Scientist: The target is a DUF433 domain-containing protein from the Terrabacteria group: MQVEDHFNFLRPDDIRLQGSRIGIETILYEYLFRARTPEEIANYTSLTLEQVYATILYYLHNKEAVGQYITEGLEWGEKMREEQRRNPSTVHKKIRKLRAERDARRKADANPVSL

The starting antibody Fv, numbered sequentially along each chain, is: VH: QVQLVQSGAEVKKPGASVKVSCKGSGYTFTGYFMHWVRQAPGQRLEWIGEIYPGNGTTRYNQKFKGRVTLTVDISASTAYMELSSLRSEDTAVYYCARENGQLDAFDIWGQGTLVTVSS VL: DVVMTQSPLSLPVTPGEPASISCRSSQSLLYIFFGPKVNWYLQKPGQSPQLLIYGDSNRFSGVPDRFSGSGSGTDFTLKISRVEAEDVGVYYCMQILPNTVTFGQGTKVEIK

Modelled complex:
């Protein structure tokens, strides 16, 4: 049984655990950057401990390539979050506009009109 | 040609169980998630759960947890959904659907199986 | 739980005219690397759902180019540039999460 048998290699930048949509980068981020234990990661991801250890072993055998894989994933995720912040929903914009108009009317109505 | 073919319509009484089959052909059965989705008359699509035939991993919509069991027969390339303790609200068309991991989408659907629960 | 909210729920259209359907997710991603992706399905009368758009904006094989998807974050749109009679049915948006799948309520498109 090879360690790679635990993974589904969909694309060079998309390696997932068999039977999961969780990628190796998610596991390795928690392990390497948040210093979580393999047990905590298994609980967090609903993966088996074997799957988590297989991922860590794969990283240890391929540190440079997998390190670059994680770095590229982090950069992509930040780009996506920045795009979300710059393109707020049209519905939210409309709600904010309607709220501002109501508040302006309320302020105008509160001002006494000359007797 | 990739195809999902489901078992025929069922009529059940409240409290009974039903088991719907979904046979996959034209693809590697163990390499794709199989999903079950239902649709009550005039209602939205509702996800029931999934199974990965390659290792048997299942996930269920919490609404159905405890009443639904998903299984596979790899040698027959067939998935099964069993729903127990049937109620009239379970009357629906039940679909199987294949998830293509390259698309993160359901690219092939079965024809649907009508399950009618009536007193 | 994630909620996918579609608007409108009913969309009568005149053949040849454009149509637009929106879909909003109640939540963003649970994981750093997993961006929300929205799929669109059409269920024609008496048929199983069929995939139209995956990954927000990619047409599935055989889908006419009058269908287009767009959006990002929590807001997504399906557009039909010129509605044809064969386009009637119920349109569903869908989001796959690591452990769950959620559909929108559906938008019934019909010829008026």
């Amino acid at each position: 049984m090879q360690v790679e048998d635990h993974f589904n290699f969909l694309r060079p930048d998309d390696i997932r655990l068999q039977g999961s949509r969780i990628g190796i980068e998610t596991i390795l981020y928690e392990y390497l950057f948040r210093a979580r234990t393999p047990e905590e990661i298994a609980n967090y991801t609903s993966l088996t401990l074997e799957q988590v250890y297989a991922t860590i072993l794969y990283y240890l055998h391929n540190k440079e390539a997998v390190g670059q894989y994680i770095t590229e994933g982090l950069e992509w995720g930040e780009k996506m979050r920045e795009e979300q912040r710059r393109n707020p929903s049209t519905v939210h914009k409309k709600i904010r506009k309607l709220r501002a108009e109501r508040d302006a009317r309320r302020k105008a109505d509160a001002n006494p009109v000359s007797l | 040609q990739v195809q999902l073919v489901q078992s025929g319509a069922e009529v059940k009484k409240p409290g009974a169980s039903v088991k719907v089959s979904c046979k996959g052909s034209g693809y590697t059965f163990t390499g794709y998630f199989m999903h079950w989705v239902r649709q009550a008359p005039g209602q939205r699509l509702e996800w029931i759960g999934e199974i990965y035939p390659g290792n048997g991993t299942t996930r269920y919509n919490q609404k159905f947890k405890g009443r639904v069991t998903l299984t596979v027969d790899i040698s027959a390339s067939t998935a099964y959904m069993e729903l127990s303790s049937l109620r009239s609200e379970d009357t629906a068309v039940y679909y199987c659907a294949r998830e293509n991991g390259q698309l993160d989408a359901f690219d092939i659907w079965g024809q649907g199986t009508l399950v009618t629960v009536s007193s | 739980d994630v909620v996918m909210t579609q608007s409108p729920l009913s969309l009568p259209v005149t053949p040849g005219e454009p149509a637009s359907i929106s879909c909003r997710s109640s939540q963003s991603l649970l994981y750093i690397f997993f961006g929300p992706k929205v799929n669109w399905y059409l269920q024609k009368p008496g048929q199983s759902p069929q995939l139209l758009i995956y990954g927000d904006s990619n047409r599935f094989s055989g889908v006419p180019d009058r269908f287009s998807g767009s959006g990002s974050g929590t807001d997504f749109t399906l557009k039909i540039s010129r509605v044809e009679a064969e386009d009637v049915g119920v349109y569903y948006c869908m989001q796959i999460l690591p452990n769950t799948v959620t559909f929108g309520q559906g938008t019934k498109v019909e010829i008026k």

All structures and binding effects here are computed, not measured.

Does heavy Q102E with light I96V leave affinity intact?

Colleague: No, predicted affinity drops. In CDR-H3, Glu102 keeps its backbone hydrogen bond to target Arg11 but loses the glutamine's bonds to Arg11 and the Leu10 backbone. In CDR-L3, Val96 rests against target Arg21 as isoleucine does. The pose also shifts, and neither substitution can be blamed alone.

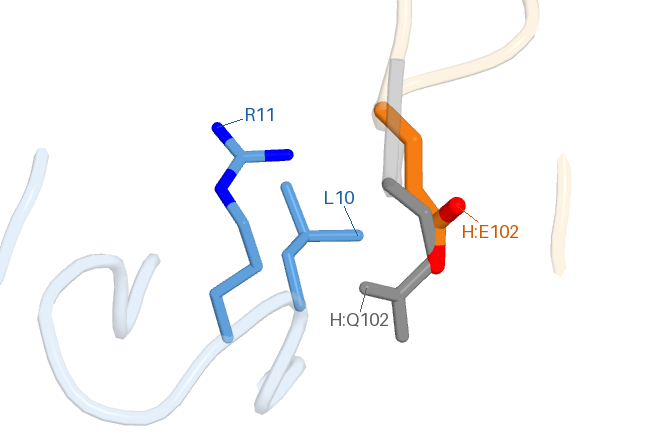
Heavy Q102E near target Leu10 and Arg11, with the old side chain gray, the new one orange and target residues blue. Dashes in these pictures mark polar contacts in a single prediction; a bond that most other predictions lack is treated as absent in the text.

Scientist: What happens to affinity when light L30P is introduced?

Colleague: It is predicted to fall. Leu30, in CDR-L1, has no lasting contact with the target, yet the proline variant cannot be placed reliably. Proline restricts the backbone, so it may distort the loop that carries light Ile32 and Phe33 onto the target.

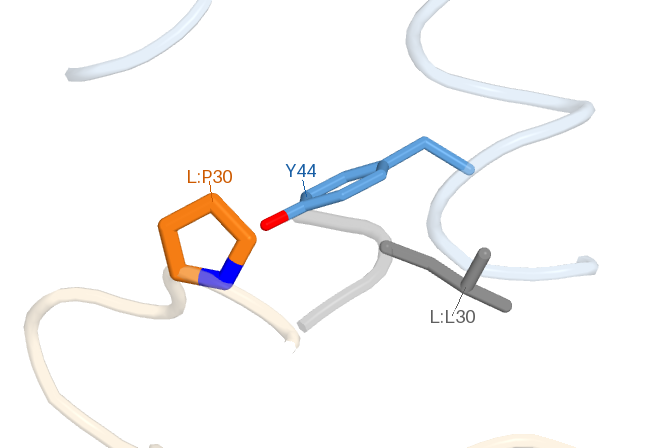
Light L30P near target Tyr44, with the old binder overlaid on the new pose.

Scientist: Would skipping heavy F33Y/G101S with light P98V mean missing a better binder?

Colleague: No, predicted binding declines sharply. In the parent, heavy Phe33 lies against target Gly19 and Ser20, heavy Gly101 grazes Leu10 and Arg16, and the light Pro98 backbone hydrogen-bonds to Arg21. The variant has no dependable pose, so the contacts cannot show which change does the harm.

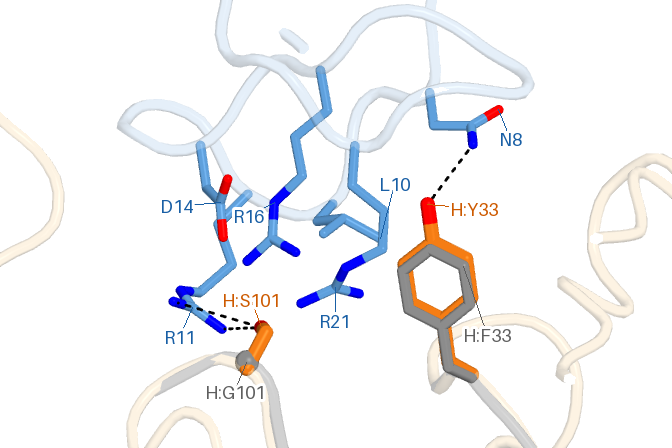
Heavy F33Y/G101S near target Leu10, Arg16 and Arg21, with the old binder overlaid on the new pose.

Scientist: Relative to the parent, would heavy E99S with light F34Y raise or lower binding?

Colleague: Lower it greatly, by prediction. Heavy Glu99 forms a salt bridge with target Arg21, which a short, neutral serine cannot replace, while light Phe34 has no stable contact. The lost charge is a plausible cause, but the substitutions come together and the new pose is uncertain.

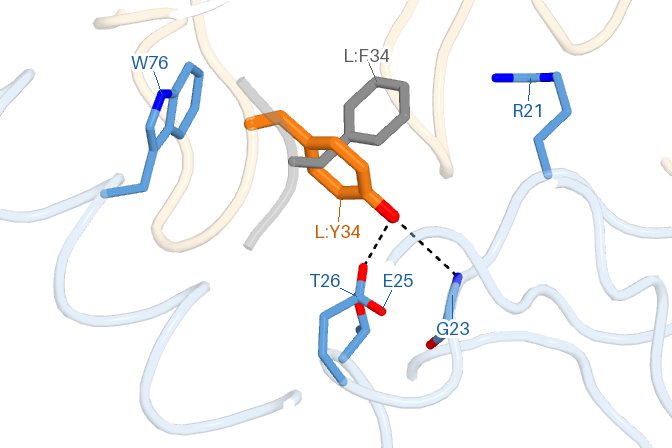
Light F34Y near target Arg21, Glu25 and Trp76.

Scientist: Tell me what heavy Q102E with light G35F/V38T does to affinity.

Colleague: It raises predicted affinity, and this variant becomes the parent. In CDR-L1, Gly35 only brushes target Trp76, whereas Phe35 packs against Trp76 and Met80. Light residue 38 stays off the target, and heavy Glu102 again keeps only its backbone bond to Arg11. As the pose shifts, heavy Phe33 meets target Arg21, light Tyr31 meets Ile22, and heavy His35 loses its bond to Arg21. Covering a hydrophobic patch with the new ring is a likely benefit, though it is not isolated.

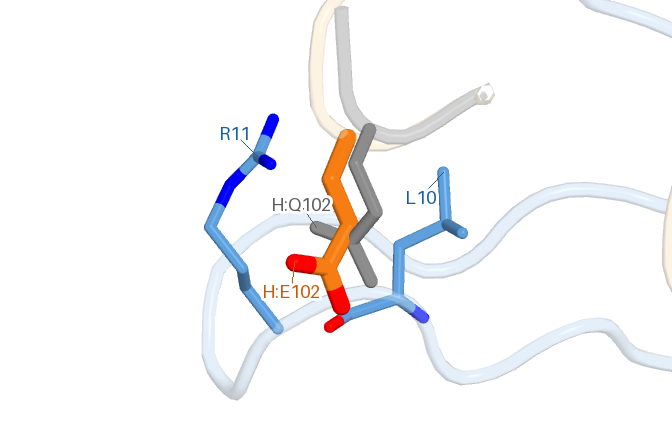
Heavy Q102E near target Leu10 and Arg11.

Scientist: Does heavy F106L with light I96V leave affinity intact?

Colleague: Predicted affinity actually increases, and both substitutions carry forward. Heavy residue 106, in CDR-H3, makes no lasting target contact before or after, and light residue 96 touches target Arg21 either way. The contacts do not explain the gain.

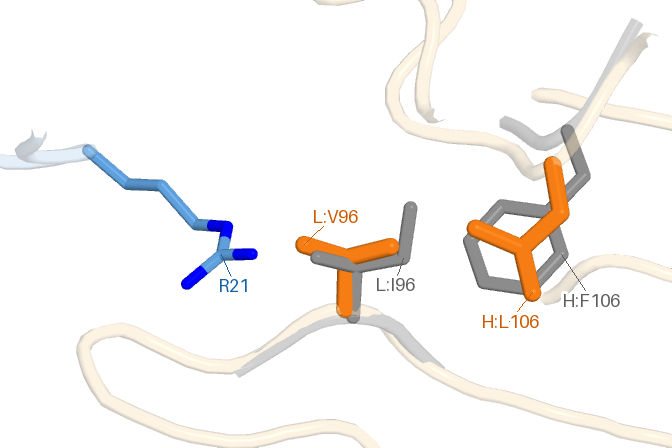
Light I96V and heavy F106L with target Arg21.

Scientist: What happens when heavy G101Q is introduced?

Colleague: Modelled affinity rises, making this the new parent. Gly101 offers only a backbone hydrogen bond to target Arg16. In a shifted pose, glutamine instead hydrogen-bonds to target Asn8 and the Ser20 backbone and lies against Leu10. This substitution earns the credit alone, probably because its amide reaches polar partners while its carbon stem can cover the leucine.

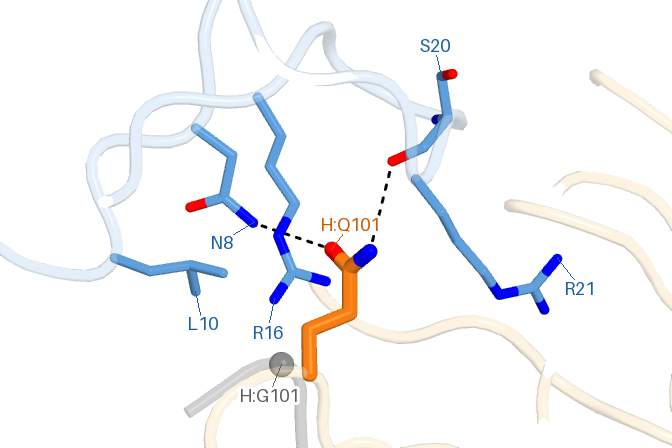
Heavy G101Q among target Asn8, Leu10, Arg16 and Ser20.

Scientist: If I leave light I32P/F35R/L97D off the panel, do I miss a better binder?

Colleague: No, computed binding declines steeply. Pro32 still touches target Tyr29 and adds Leu74, but loses the backbone bond to Arg81. Arg35 trades packing against target Gly77, Met80 and Arg81 for a salt bridge with Glu25 and hydrogen bonds to Tyr69 and the Asp13 backbone. Asp97 loses the backbone bond to target Arg21 and hardly reaches it, despite the opposite charge. The new polar contacts apparently fail to repay these losses.

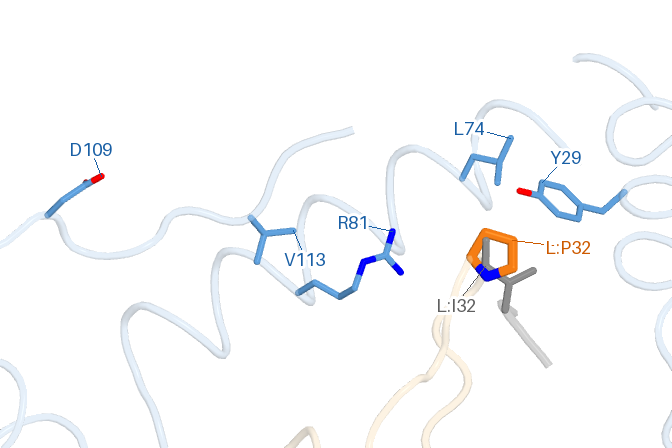
Light I32P near target Tyr29, Leu74 and Arg81.

Scientist: Would heavy D104Y with light L30P/F35R be expected to raise or lower binding?

Colleague: The expectation is far lower binding. Heavy Tyr104 hydrogen-bonds to target Arg16 and leans on it and Arg21, but the aspartate's salt bridge to Arg16 is gone. Light Arg35 merely skims target Arg81 and Gln84, and light Pro30 loses leucine's faint contacts. Heavy Gln101 also slips off target Leu10 and Ser20. Any of these could contribute.

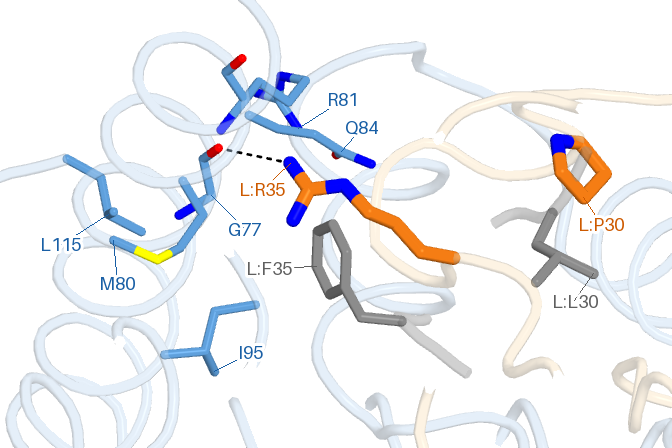
Light L30P/F35R with target Gly77, Met80, Arg81 and Gln84.

Scientist: Tell me what light S28I/L29F/I32H does to affinity.

Colleague: It leaves predicted affinity about the same, so the parent stays. Ile28 gains packing against target Gln84 and His92, while Phe29 loses a glancing contact with Pro112. His32 preserves the contact with target Tyr29 and the backbone bond to Arg81, adding packing and hydrogen bonding to that arginine. Extra contacts need not mean improvement.

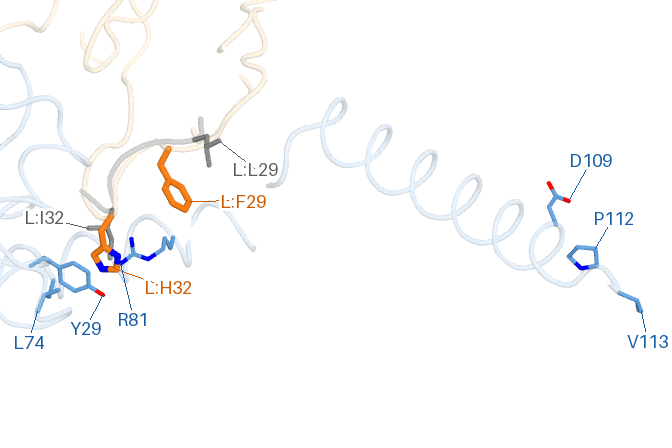
Light L29F/I32H near target Tyr29, Arg81 and Pro112.

Scientist: Does light I32F/F35Y leave affinity intact?

Colleague: Yes, modelled affinity is roughly intact, and the parent is retained. Phe32 keeps isoleucine's contacts and also presses against target Leu74 and Arg81. Tyr35 stays on target Met80, now touching Trp76 and hydrogen-bonding to the Gly77 backbone. This helical surface seems to accept aromatic rings at both positions.

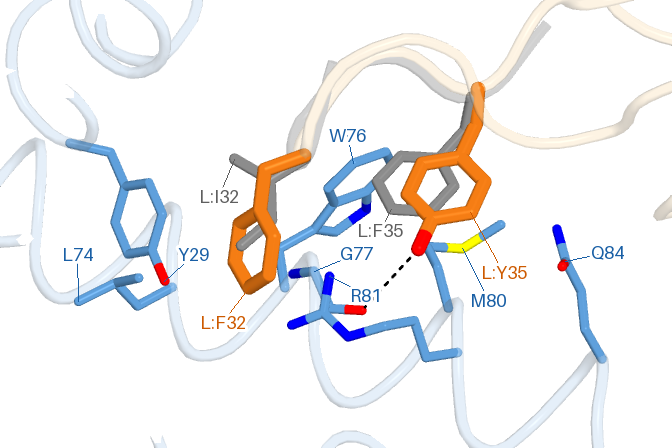
Light I32F/F35Y near target Tyr29, Trp76, Met80 and Arg81.

Scientist: What happens to affinity with heavy T58I?

Colleague: It holds about steady in the prediction, and the substitution is not kept. Neither side chain at this CDR-H2 position engages the target. A shift brings light Phe34 onto target Arg21 and light Pro98 onto Ile22, without evident benefit.

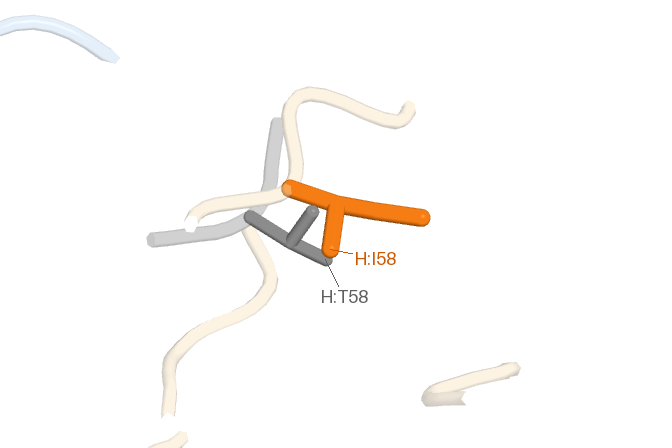
Heavy T58I, with no target residue close enough to draw.

Scientist: Would dropping light I32L/L97R mean missing a better binder?

Colleague: No, predicted binding declines. Leu32 nestles against target Glu25, Tyr29 and Leu74 but lacks the backbone bond to Arg81. Arg97 loses the backbone bond to target Arg21, perhaps through charge repulsion. In the shifted pose, heavy Tyr52, Asn55 and Arg59 also lose contacts with target Gln18 and Gly19, so light-chain changes can unsettle the heavy chain's grip.

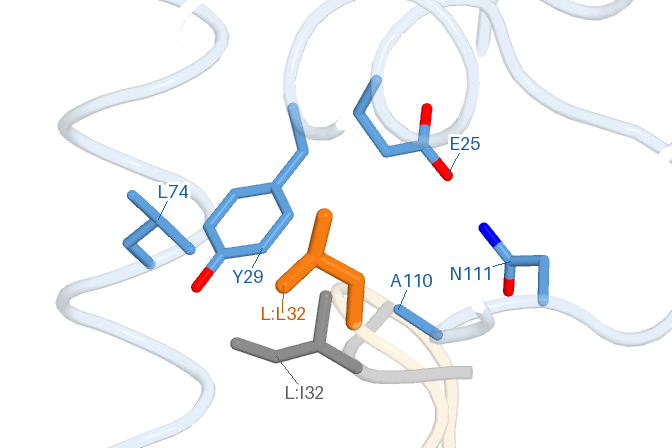
Light I32L near target Glu25, Tyr29 and Leu74, with the old binder overlaid on the new pose.

Scientist: Would heavy F33D/R59S with light I32L raise or lower binding?

Colleague: Lower it substantially, the prediction says. Heavy Asp33 only grazes the target loop from Gly19 to Arg21 that phenylalanine covers, and heavy Ser59 loses the bond to the Gly19 backbone. Light Leu32 again lacks the bond to target Arg81, and light Pro98 loses its bond to Arg21. Friendlier charges around Arg21 apparently cannot offset all this.

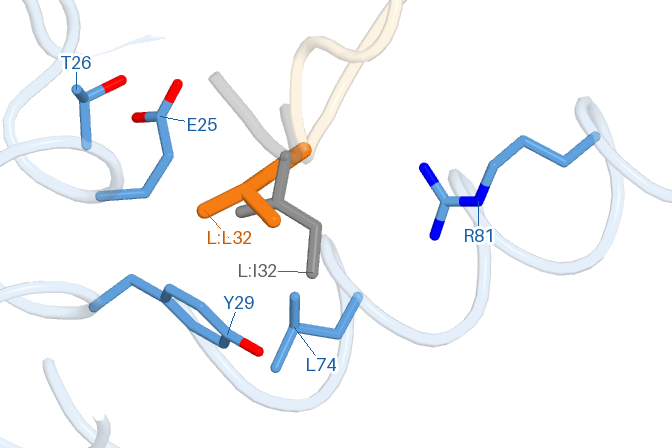
Light I32L near target Glu25, Tyr29 and Arg81, with the old binder overlaid on the new pose.

Scientist: Tell me what heavy F33T/Y52R with light L97N does to affinity.

Colleague: It lowers computed affinity sharply. Heavy Thr33 loses hold of the target loop. Heavy Arg52 gives up tyrosine's packing and hydrogen bond at target Gln18, bonding to the Gly19 backbone but putting positive charge near Arg21. Heavy Asn55 and Arg59 lose their bonds too. Light Asn97 keeps its backbone bond to target Arg21, so the heavy substitutions seem the likelier cause.

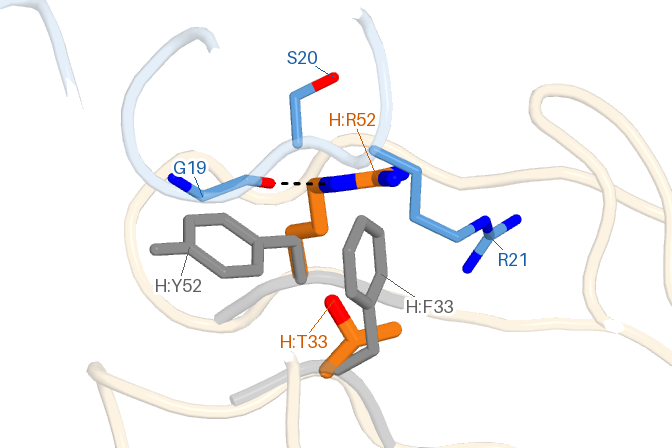
Heavy F33T/Y52R near target Gly19, Ser20 and Arg21, with the old binder overlaid on the new pose.

Scientist: Which design comes out best overall?

Colleague: The one with heavy G101Q/Q102E/F106L and light G35F/V38T/I96V. It is predicted to bind far better than the start, with a confidently modelled interface in which heavy Glu102 also forms a salt bridge with target Arg11.

Its sequence is: VH: QVQLVQSGAEVKKPGASVKVSCKGSGYTFTGYFMHWVRQAPGQRLEWIGEIYPGNGTTRYNQKFKGRVTLTVDISASTAYMELSSLRSEDTAVYYCARENQELDALDIWGQGTLVTVSS VL: DVVMTQSPLSLPVTPGEPASISCRSSQSLLYIFFFPKTNWYLQKPGQSPQLLIYGDSNRFSGVPDRFSGSGSGTDFTLKISRVEAEDVGVYYCMQVLPNTVTFGQGTKVEIK

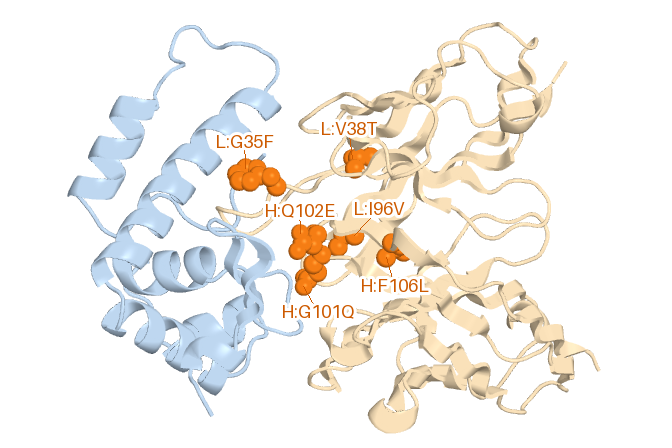
The final complex, with the target pale blue, the binder pale orange and side chains that differ from the start as orange spheres.

Scientist: What does this target want from a binder?

Colleague: The predictions favor surrounding target Arg21 with acidic heavy Glu50 and Glu99, packing from heavy Phe33 and light Val96, and backbone bonds from light Leu97 and Pro98. Aromatic heavy Phe33 and Tyr52 cover the adjoining loop, which heavy Asn55 and Arg59 hydrogen-bond to. In CDR-H3, they favor a long polar glutamine at 101, with acids at 102 and 104 facing target Arg11 and Arg16, though Glu102's own benefit is unproven.

On the target's helices, they favor aromatics at light 31, 33 and 35, and a light residue 32 that keeps the backbone bond to Arg81, as isoleucine, histidine and phenylalanine do. They disfavor proline at light 30. Judging only from combined substitutions, they also disfavor small polar residues at heavy 33, losing the acids at heavy 99 or 104, arginine at heavy 52 or light 35, and charge at light 97.